The binder covered one face of the target, small ribosomal subunit protein bS6 from Candidatus Woykebacteria. Strands made up most of that face, with loops and helix edges around them. Greasy side chains lay in its middle, with many lysines and arginines among and around them. The binder, a minibinder of 88 residues, met this face with its second helix, its third helix and the long loop between them.

All structures and binding effects described here were predicted by computation; none were measured.

Edits were made to the binder only. Each mutant was compared with the template, meaning the best design up to that point, and replaced it only if predicted to bind better.

Target sequence: MNEYELAVMAKISTPQEEKNFIEEIKRLIEAIKGEAIEISELGKKRLSFPIKKQTEGNYWQISFRLSGSLPDTLNKKIKIMEPLLRHMIVKKEKVKAEILSAQKTK

Starting binder, the first template: SLEEELEARKERLERRIVERFPEAMERISKLPEEDREDKLDILYQIAMANGGYEPGFVVYGDVDEPLEDRVEELESMEEVINRLLKEL

Predicted complex (target, then binder):
Amino acid sequence: MNEYELAVMAKISTPQEEKNFIEEIKRLIEAIKGEAIEISELGKKRLSFPIKKQTEGNYWQISFRLSGSLPDTLNKKIKIMEPLLRHMIVKKEKVKAEILSAQKTK
Amino acid sequence: SLEEELEARKERLERRIVERFPEAMERISKLPEEDREDKLDILYQIAMANGGYEPGFVVYGDVDEPLEDRVEELESMEEVINRLLKEL
């Protein structure tokens, strides 16, 4: 059983867009037989450099687990989601890296 | 070919950004705790936009955009991390 952290940055304007975006991510995780464990809303942040010509974005971190396989299908489907600015999937043992942990304590 | 040149430039930029990341993290760790948050936010954004922050740890983080746009974005990211290191 492997645990991962999915970090996402997206352009979200309304609560309904947020709900749709997060529910779709949960659905994609379930589609690969994964289990979403925790969803952390990190809030809207000003960008230090433009990403897809945007100067701000909304951030989430989603913890999930898979048995044995890599989340290749999840990556392929997330990267084409319309609101997405950026994402990364990291192995959970690396969440203790100061950068990922610091975001959650805010 | 032009495409091969752009791919090589992309790879060099991505590698240089990743290589500078551990130095930035170390220097930030030596700052007073109250001064770290803004610097860590910059590195978090770079990690997200570069598709990683340490060789061998990121499973996925690829982007779906034209190659020329990606290279321009990476050039901006390199400017940011180099400026950050200069300040630290």

### p.Glu65Asp

Glu65 sat near the end of the binder's long loop, where its acid formed a salt bridge with target Arg86. The edit kept the negative charge but shortened the side chain.

This mutant was predicted to improve binding, and it became the template. Asp65 kept the salt bridge with target Arg86 and added one with target Lys52, while binder Glu37, on helix 2, lost its salt bridge with target Lys106. The shorter acid probably suited a spot between two positive charges.

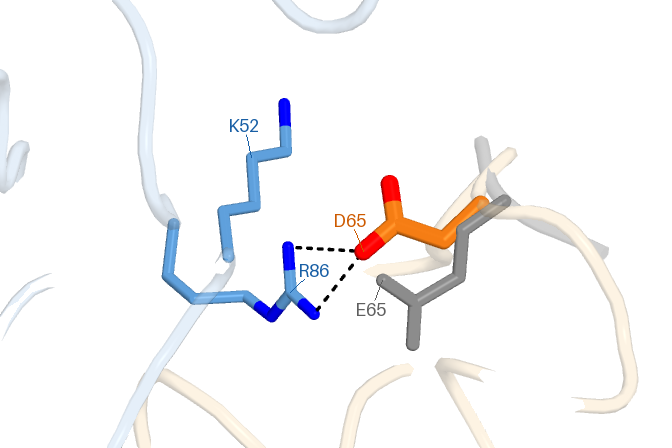
Close-up of p.Glu65Asp, with the old side chain gray, the new one orange, and target Lys52 and Arg86 blue. Each close-up shows one of several predicted models, with close polar atoms joined by dashes; the text goes by what most predictions agree on, which may be fewer bonds.

### p.Gln45Asp

Gln45, on helix 2, hydrogen-bonded through its side chain to the backbone of target Arg46 and Ser48 and to the side chains of Ser48 and Tyr59. It also lay against target Leu47 and Phe49. The edit brought in a shorter, charged side chain.

Predicted binding was about the same, so the template stayed as it was. Asp45 lost the bond to the backbone of target Arg46 but gained a salt bridge with target Lys45. One may have offset the other.

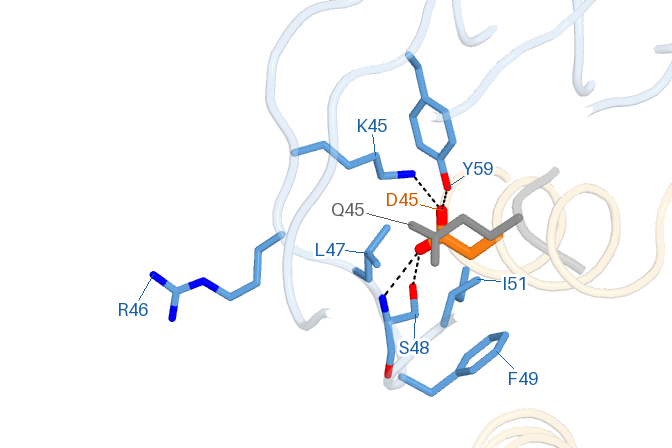
Close-up of p.Gln45Asp with target Lys45, Arg46, Leu47, Ser48, Phe49, Ile51 and Tyr59.

### p.Tyr44Met with p.Met48Ile

Both residues sat on helix 2. Tyr44 touched target Tyr59, Met88, Ile99, Leu100 and Gln103 and hydrogen-bonded to Gln61. Met48 lay against target Ala7, Val8, Met9, Tyr59, Arg86 and Met88. The edits replaced an aromatic residue with a flexible one, and a flexible residue with a branched one.

Together they were predicted to improve binding, and both were carried forward. Met44 touched target Lys45, Tyr59, Ile99 and Gln103, giving up the hydrogen bond. Ile48 stayed in the greasy patch and also reached target His87. The gain cannot be assigned to either edit alone, though both new side chains probably suited a largely nonpolar surface.

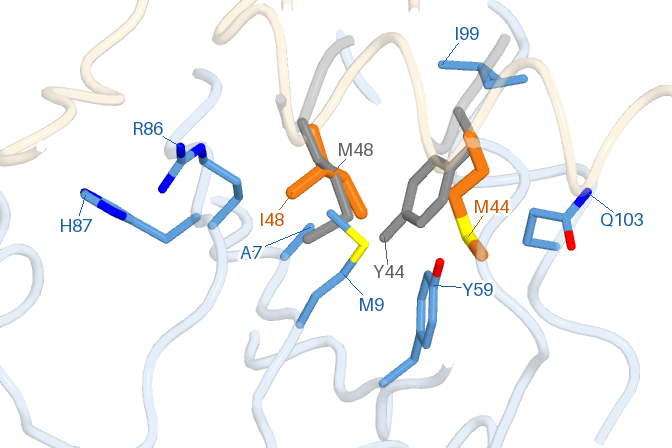
Close-up of p.Tyr44Met and p.Met48Ile with target Ala7, Met9, Tyr59, Arg86, His87, Ile99 and Gln103.

### p.Ile48Asp

Ile48 now lay against target Ala7, Met9, Tyr59, Arg86, His87 and Met88. The edit put a short acid in its place.

The prediction was a large loss of binding, and the template kept Ile48. The model could not place Asp48 reliably. A charged group was probably a poor match for a patch rich in nonpolar side chains, even with target Arg86 nearby.

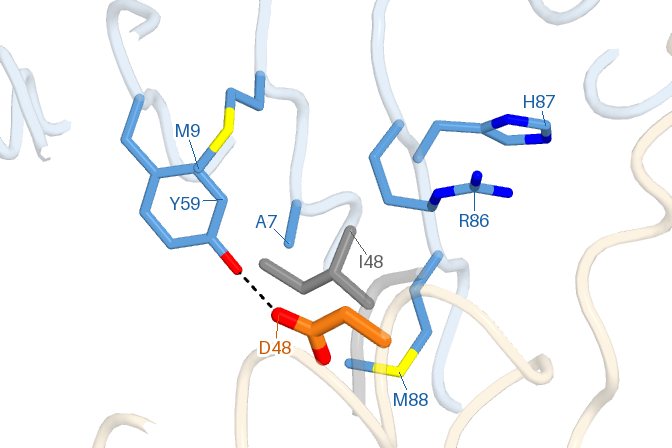
Close-up of p.Ile48Asp with target Ala7, Met9, Tyr59, Arg86, His87 and Met88.

### p.Tyr60Phe

Tyr60, in the long loop, rested on target Pro71, Asp72, Asn75 and Ile89, while its backbone paired with that of Ile89. The edit removed only the hydroxyl group.

Even so, the mutant was predicted to impair binding, and the template was unchanged. Phe60 kept all of these contacts, so they do not explain the result. The missing hydroxyl, the only change to the side chain, may have mattered near polar target residues.

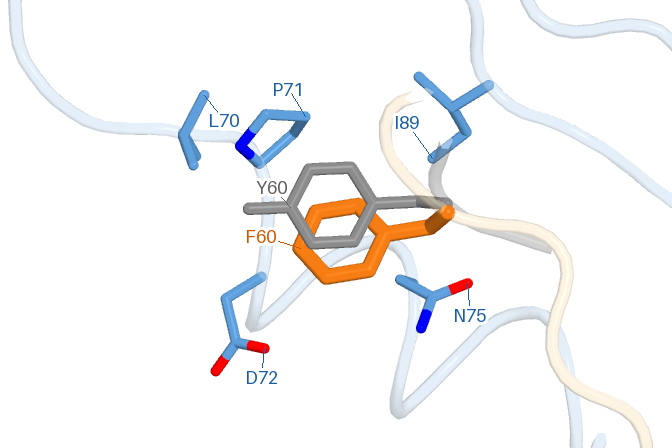
Close-up of p.Tyr60Phe with target Leu70, Pro71, Asp72, Asn75 and Ile89.

### p.Asp65Trp

Asp65, carried forward from the first mutant, held salt bridges with target Lys52 and Arg86. The edit exchanged this small acid for a large, uncharged aromatic residue.

Binding was predicted to be far weaker, so Asp65 stayed. Trp65 still touched target Lys52, but both salt bridges were gone. Losing the negative charge beside two positive residues is the likeliest reason.

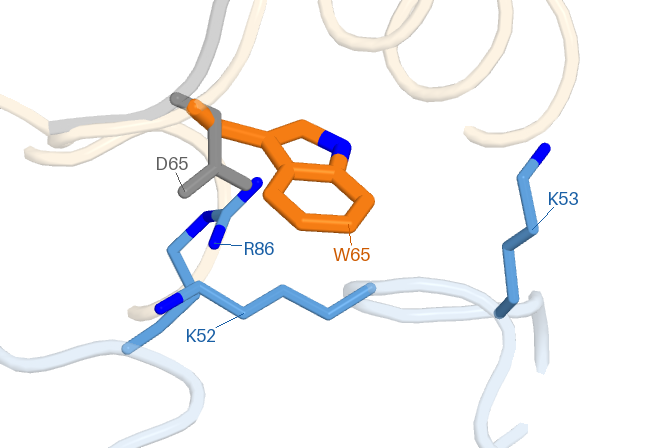
Close-up of p.Asp65Trp with target Lys52, Lys53 and Arg86.

### p.Ile48Glu with p.Arg70Gln

Ile48 was still in its patch of target Ala7, Met9, Tyr59, Arg86, His87 and Met88. Arg70, on helix 3, sat close to target Arg86, a residue of like charge. One edit introduced an acid; the other removed a positive charge.

The pair was predicted to impair binding severely, and neither edit was kept. Neither new side chain could be placed with confidence. Glu48 probably met the same mismatch as Asp48, but the effect of p.Arg70Gln cannot be separated out.

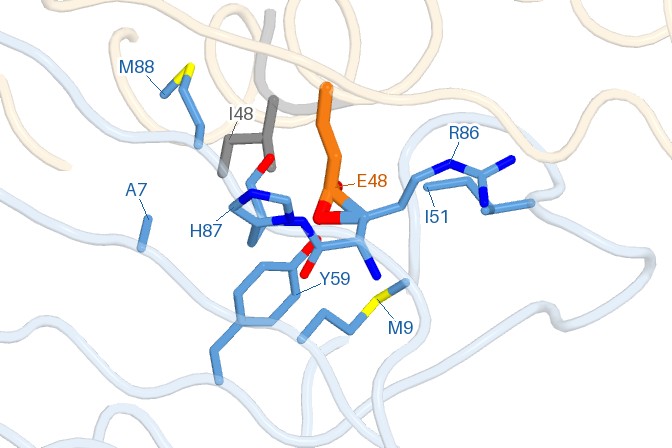
Close-up of p.Ile48Glu with target Ala7, Met9, Ile51, Tyr59, Arg86, His87 and Met88.

### p.Asp64Tyr

Asp64, next to Asp65 in the loop, lay against target Lys79. The edit replaced its acid with a bulky aromatic side chain.

A large loss of binding was predicted, and Asp64 remained in the template. Tyr64 made no lasting contact with the target, and neighboring binder Asp62 lost its contacts with target Asn75. An acid probably suited the surroundings of a lysine better than a large neutral ring.

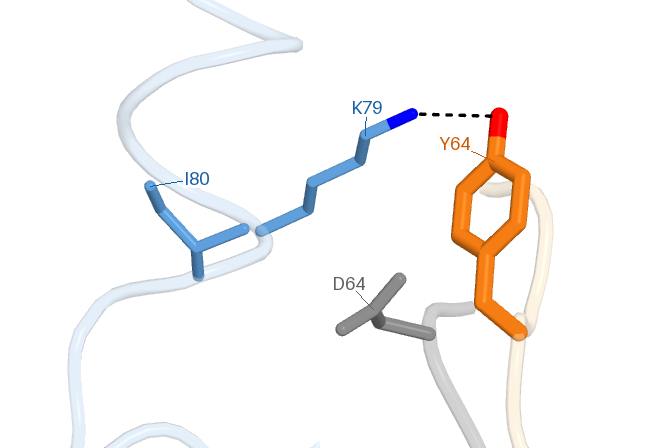
Close-up of p.Asp64Tyr with target Lys79 and Ile80.

### p.Phe21Lys

Phe21, on helix 1, had touched target Ile99 in the starting design but had no lasting contact in the current template. The edit replaced a greasy side chain with a positively charged one.

This mutant was predicted to improve binding, and Lys21 joined the template. Lys21 had no lasting target contact either. Elsewhere, the backbones of binder Gly56 and Val58 gained hydrogen bonds to target Lys96 and Lys91, but nothing in the contacts shows how the edit would cause this.

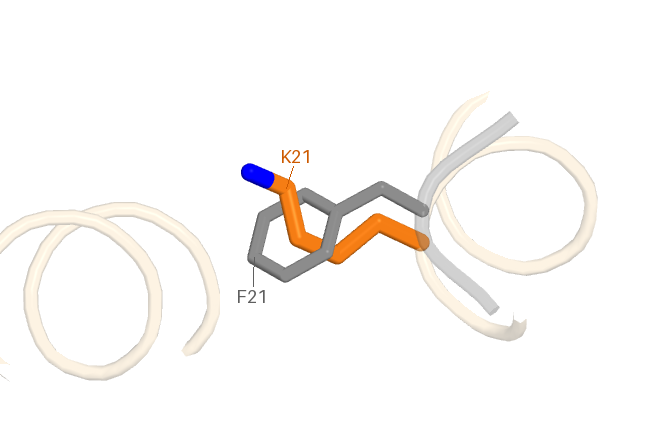
Close-up of p.Phe21Lys, where no target residue is close enough to be drawn.

### p.Met44Lys

Met44, on helix 2, now touched target Lys45 and Tyr59. The edit gave this position a long, charged side chain.

The change was predicted to leave binding about the same, and the template kept Met44. Lys44 still lay against target Tyr59 but no longer touched Lys45. Both side chains are long and flexible, which may be why either was tolerated.

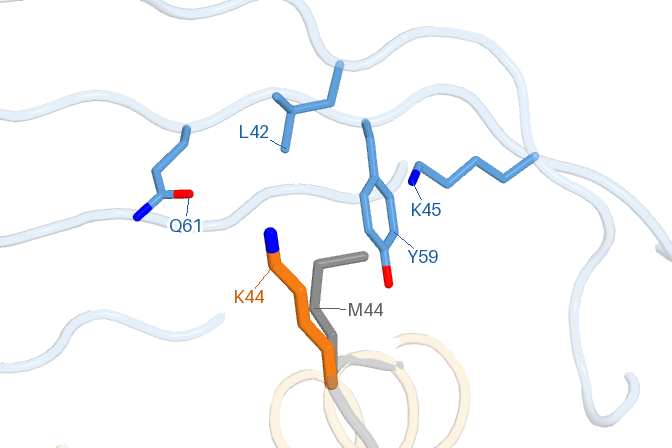
Close-up of p.Met44Lys with target Leu42, Lys45, Tyr59 and Gln61.

### p.Tyr60Ile

Tyr60 still rested on target Pro71, Asp72, Asn75 and Ile89. This edit took away the whole aromatic ring and left a smaller greasy side chain.

It was predicted to impair binding by a wide margin, so Tyr60 stayed. Ile60 kept the backbone pairing with target Ile89 but lost contact with Asp72. It probably filled the site less well than an aromatic ring.

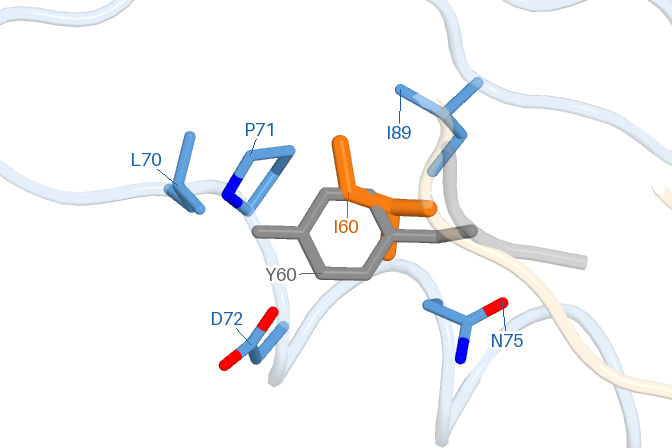
Close-up of p.Tyr60Ile with target Leu70, Pro71, Asp72, Asn75 and Ile89.

### p.Tyr60His

At the same position, with the same target neighbors, this edit kept an aromatic ring but made it smaller and more polar.

The mutant was predicted to impair binding, and the template did not change. His60 touched the same target residues as Tyr60, so its own contacts do not account for the loss. Its smaller ring may have been a poorer fit.

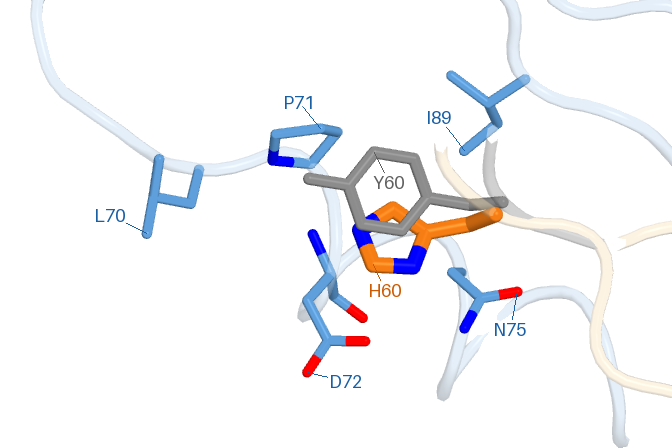
Close-up of p.Tyr60His with target Leu70, Pro71, Asp72, Asn75 and Ile89.

### p.Ala49Glu with p.Met77Leu

Ala49, on helix 2, touched target Phe49 and Arg86. Met77, on helix 3, also lay against Phe49. One edit put a longer acid in place of a tiny side chain; the other exchanged one greasy residue for another.

Together they were predicted to weaken binding greatly, and neither was carried forward. The model placed neither new side chain reliably. Glu49 added both bulk and charge beside a greasy ring, a plausible cause, but the edits were not tested apart.

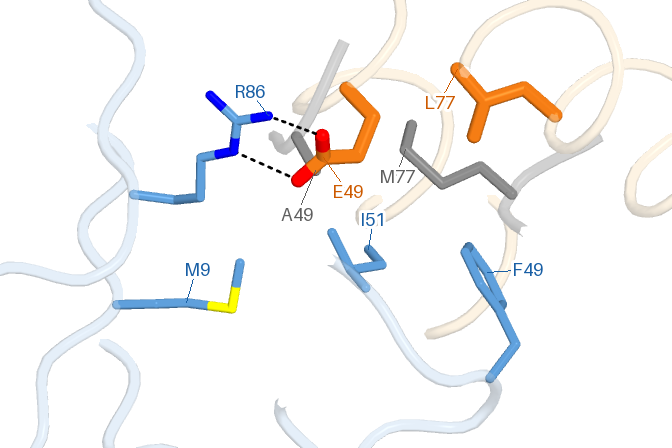
Close-up of p.Ala49Glu and p.Met77Leu with target Met9, Phe49, Ile51 and Arg86.

### p.Gln45Glu

Gln45 still hydrogen-bonded to the backbone of target Arg46 and Ser48 and to the side chains of Ser48 and Tyr59. The edit kept its length but added a negative charge.

It was predicted to impair binding, and Gln45 remained. Glu45 lost the bond to the backbone of target Arg46. Unlike Asp45, it formed no salt bridge with target Lys45 that might have made up for this.

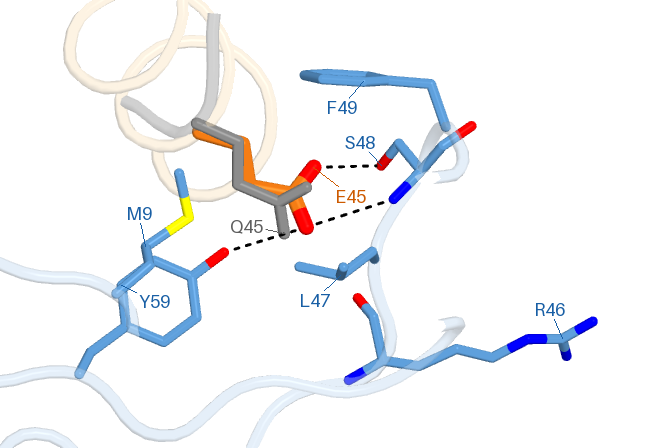
Close-up of p.Gln45Glu with target Met9, Arg46, Leu47, Ser48, Phe49 and Tyr59.

### p.Val63Ala

Val63, in the loop, lay against target Arg86. The edit trimmed it to a smaller greasy side chain.

The predicted loss of binding was large, and the template kept Val63. Ala63 still touched target Arg86, but the backbones of binder Gly56 and Asp62 lost hydrogen bonds to target Lys96 and Asn75. The smaller side chain may have supported the loop less well.

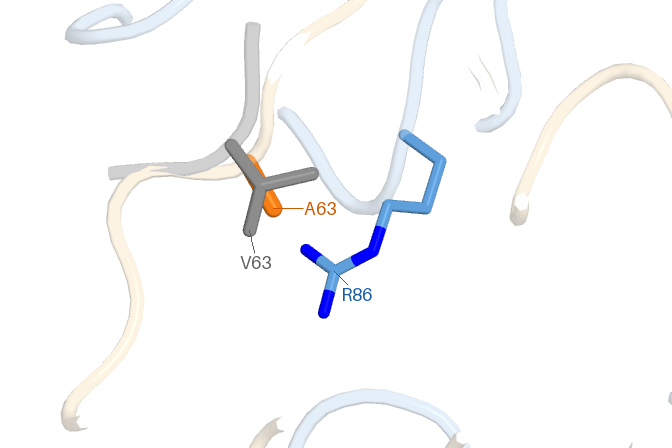
Close-up of p.Val63Ala with target Arg86.

### p.Ala47Phe with p.Ile48Trp

Ala47, on helix 2, touched target Met88, and Ile48 filled its usual patch beside it. Both edits brought in large aromatic rings.

This mutant was predicted to impair binding severely, and the template was left as it was. Phe47 had no lasting target contact. Trp48 touched much of the old patch and hydrogen-bonded to the backbone of target His87, but lost Met9 and Met88. Two large rings were probably too bulky here, though the share of each is unknown.

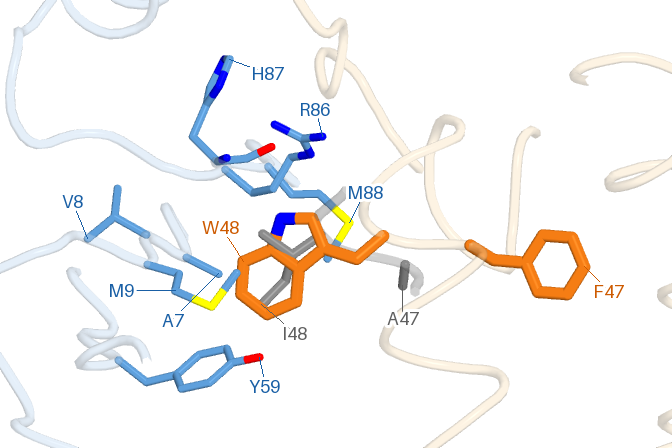
Close-up of p.Ala47Phe and p.Ile48Trp with target Ala7, Val8, Met9, Tyr59, Arg86, His87 and Met88.

### What this target wants from a binder

The best design carried p.Glu65Asp, p.Tyr44Met, p.Met48Ile and p.Phe21Lys, and was predicted to bind far better than the starting one.

Final binder: SLEEELEARKERLERRIVERKPEAMERISKLPEEDREDKLDILMQIAIANGGYEPGFVVYGDVDDPLEDRVEELESMEEVINRLLKEL

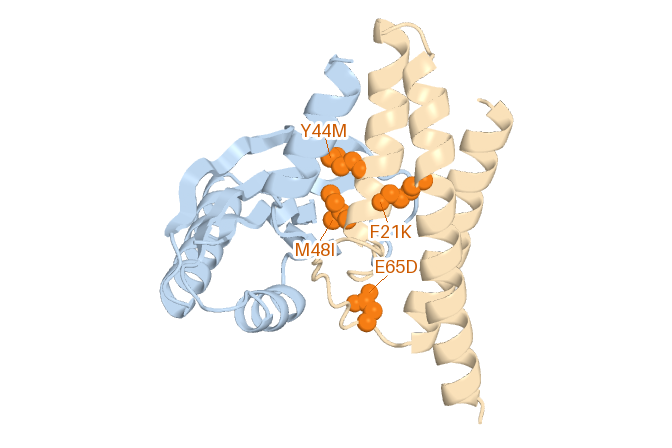
The whole final complex, with the target pale blue, the binder pale orange, and the side chains that differ from the start as orange spheres.

The predictions favored a greasy, mid-sized side chain at binder position 48, against target Ala7, Met9, Tyr59 and Met88. Acids there went with large losses, although Glu was tested only alongside another edit. Trp also fared badly, but only together with Phe47.

In the loop, they favored Tyr at 60, where Phe, His and Ile all did worse; Val at 63 rather than Ala; and acids at 64 and 65, facing target Lys79 and the Lys52–Arg86 pair. Bulky aromatic residues at 64 and 65 are best avoided, and at 65 the shorter acid was preferred.

Gln was the safest choice at 45, with Asp about equal and Glu worse. Position 44 accepted Met or Lys. Lys was favored at 21, for reasons the contacts do not show. Small residues at 47 and 49 and Met at 77 are sensible defaults, but their replacements were tested only in pairs, so that advice is less certain.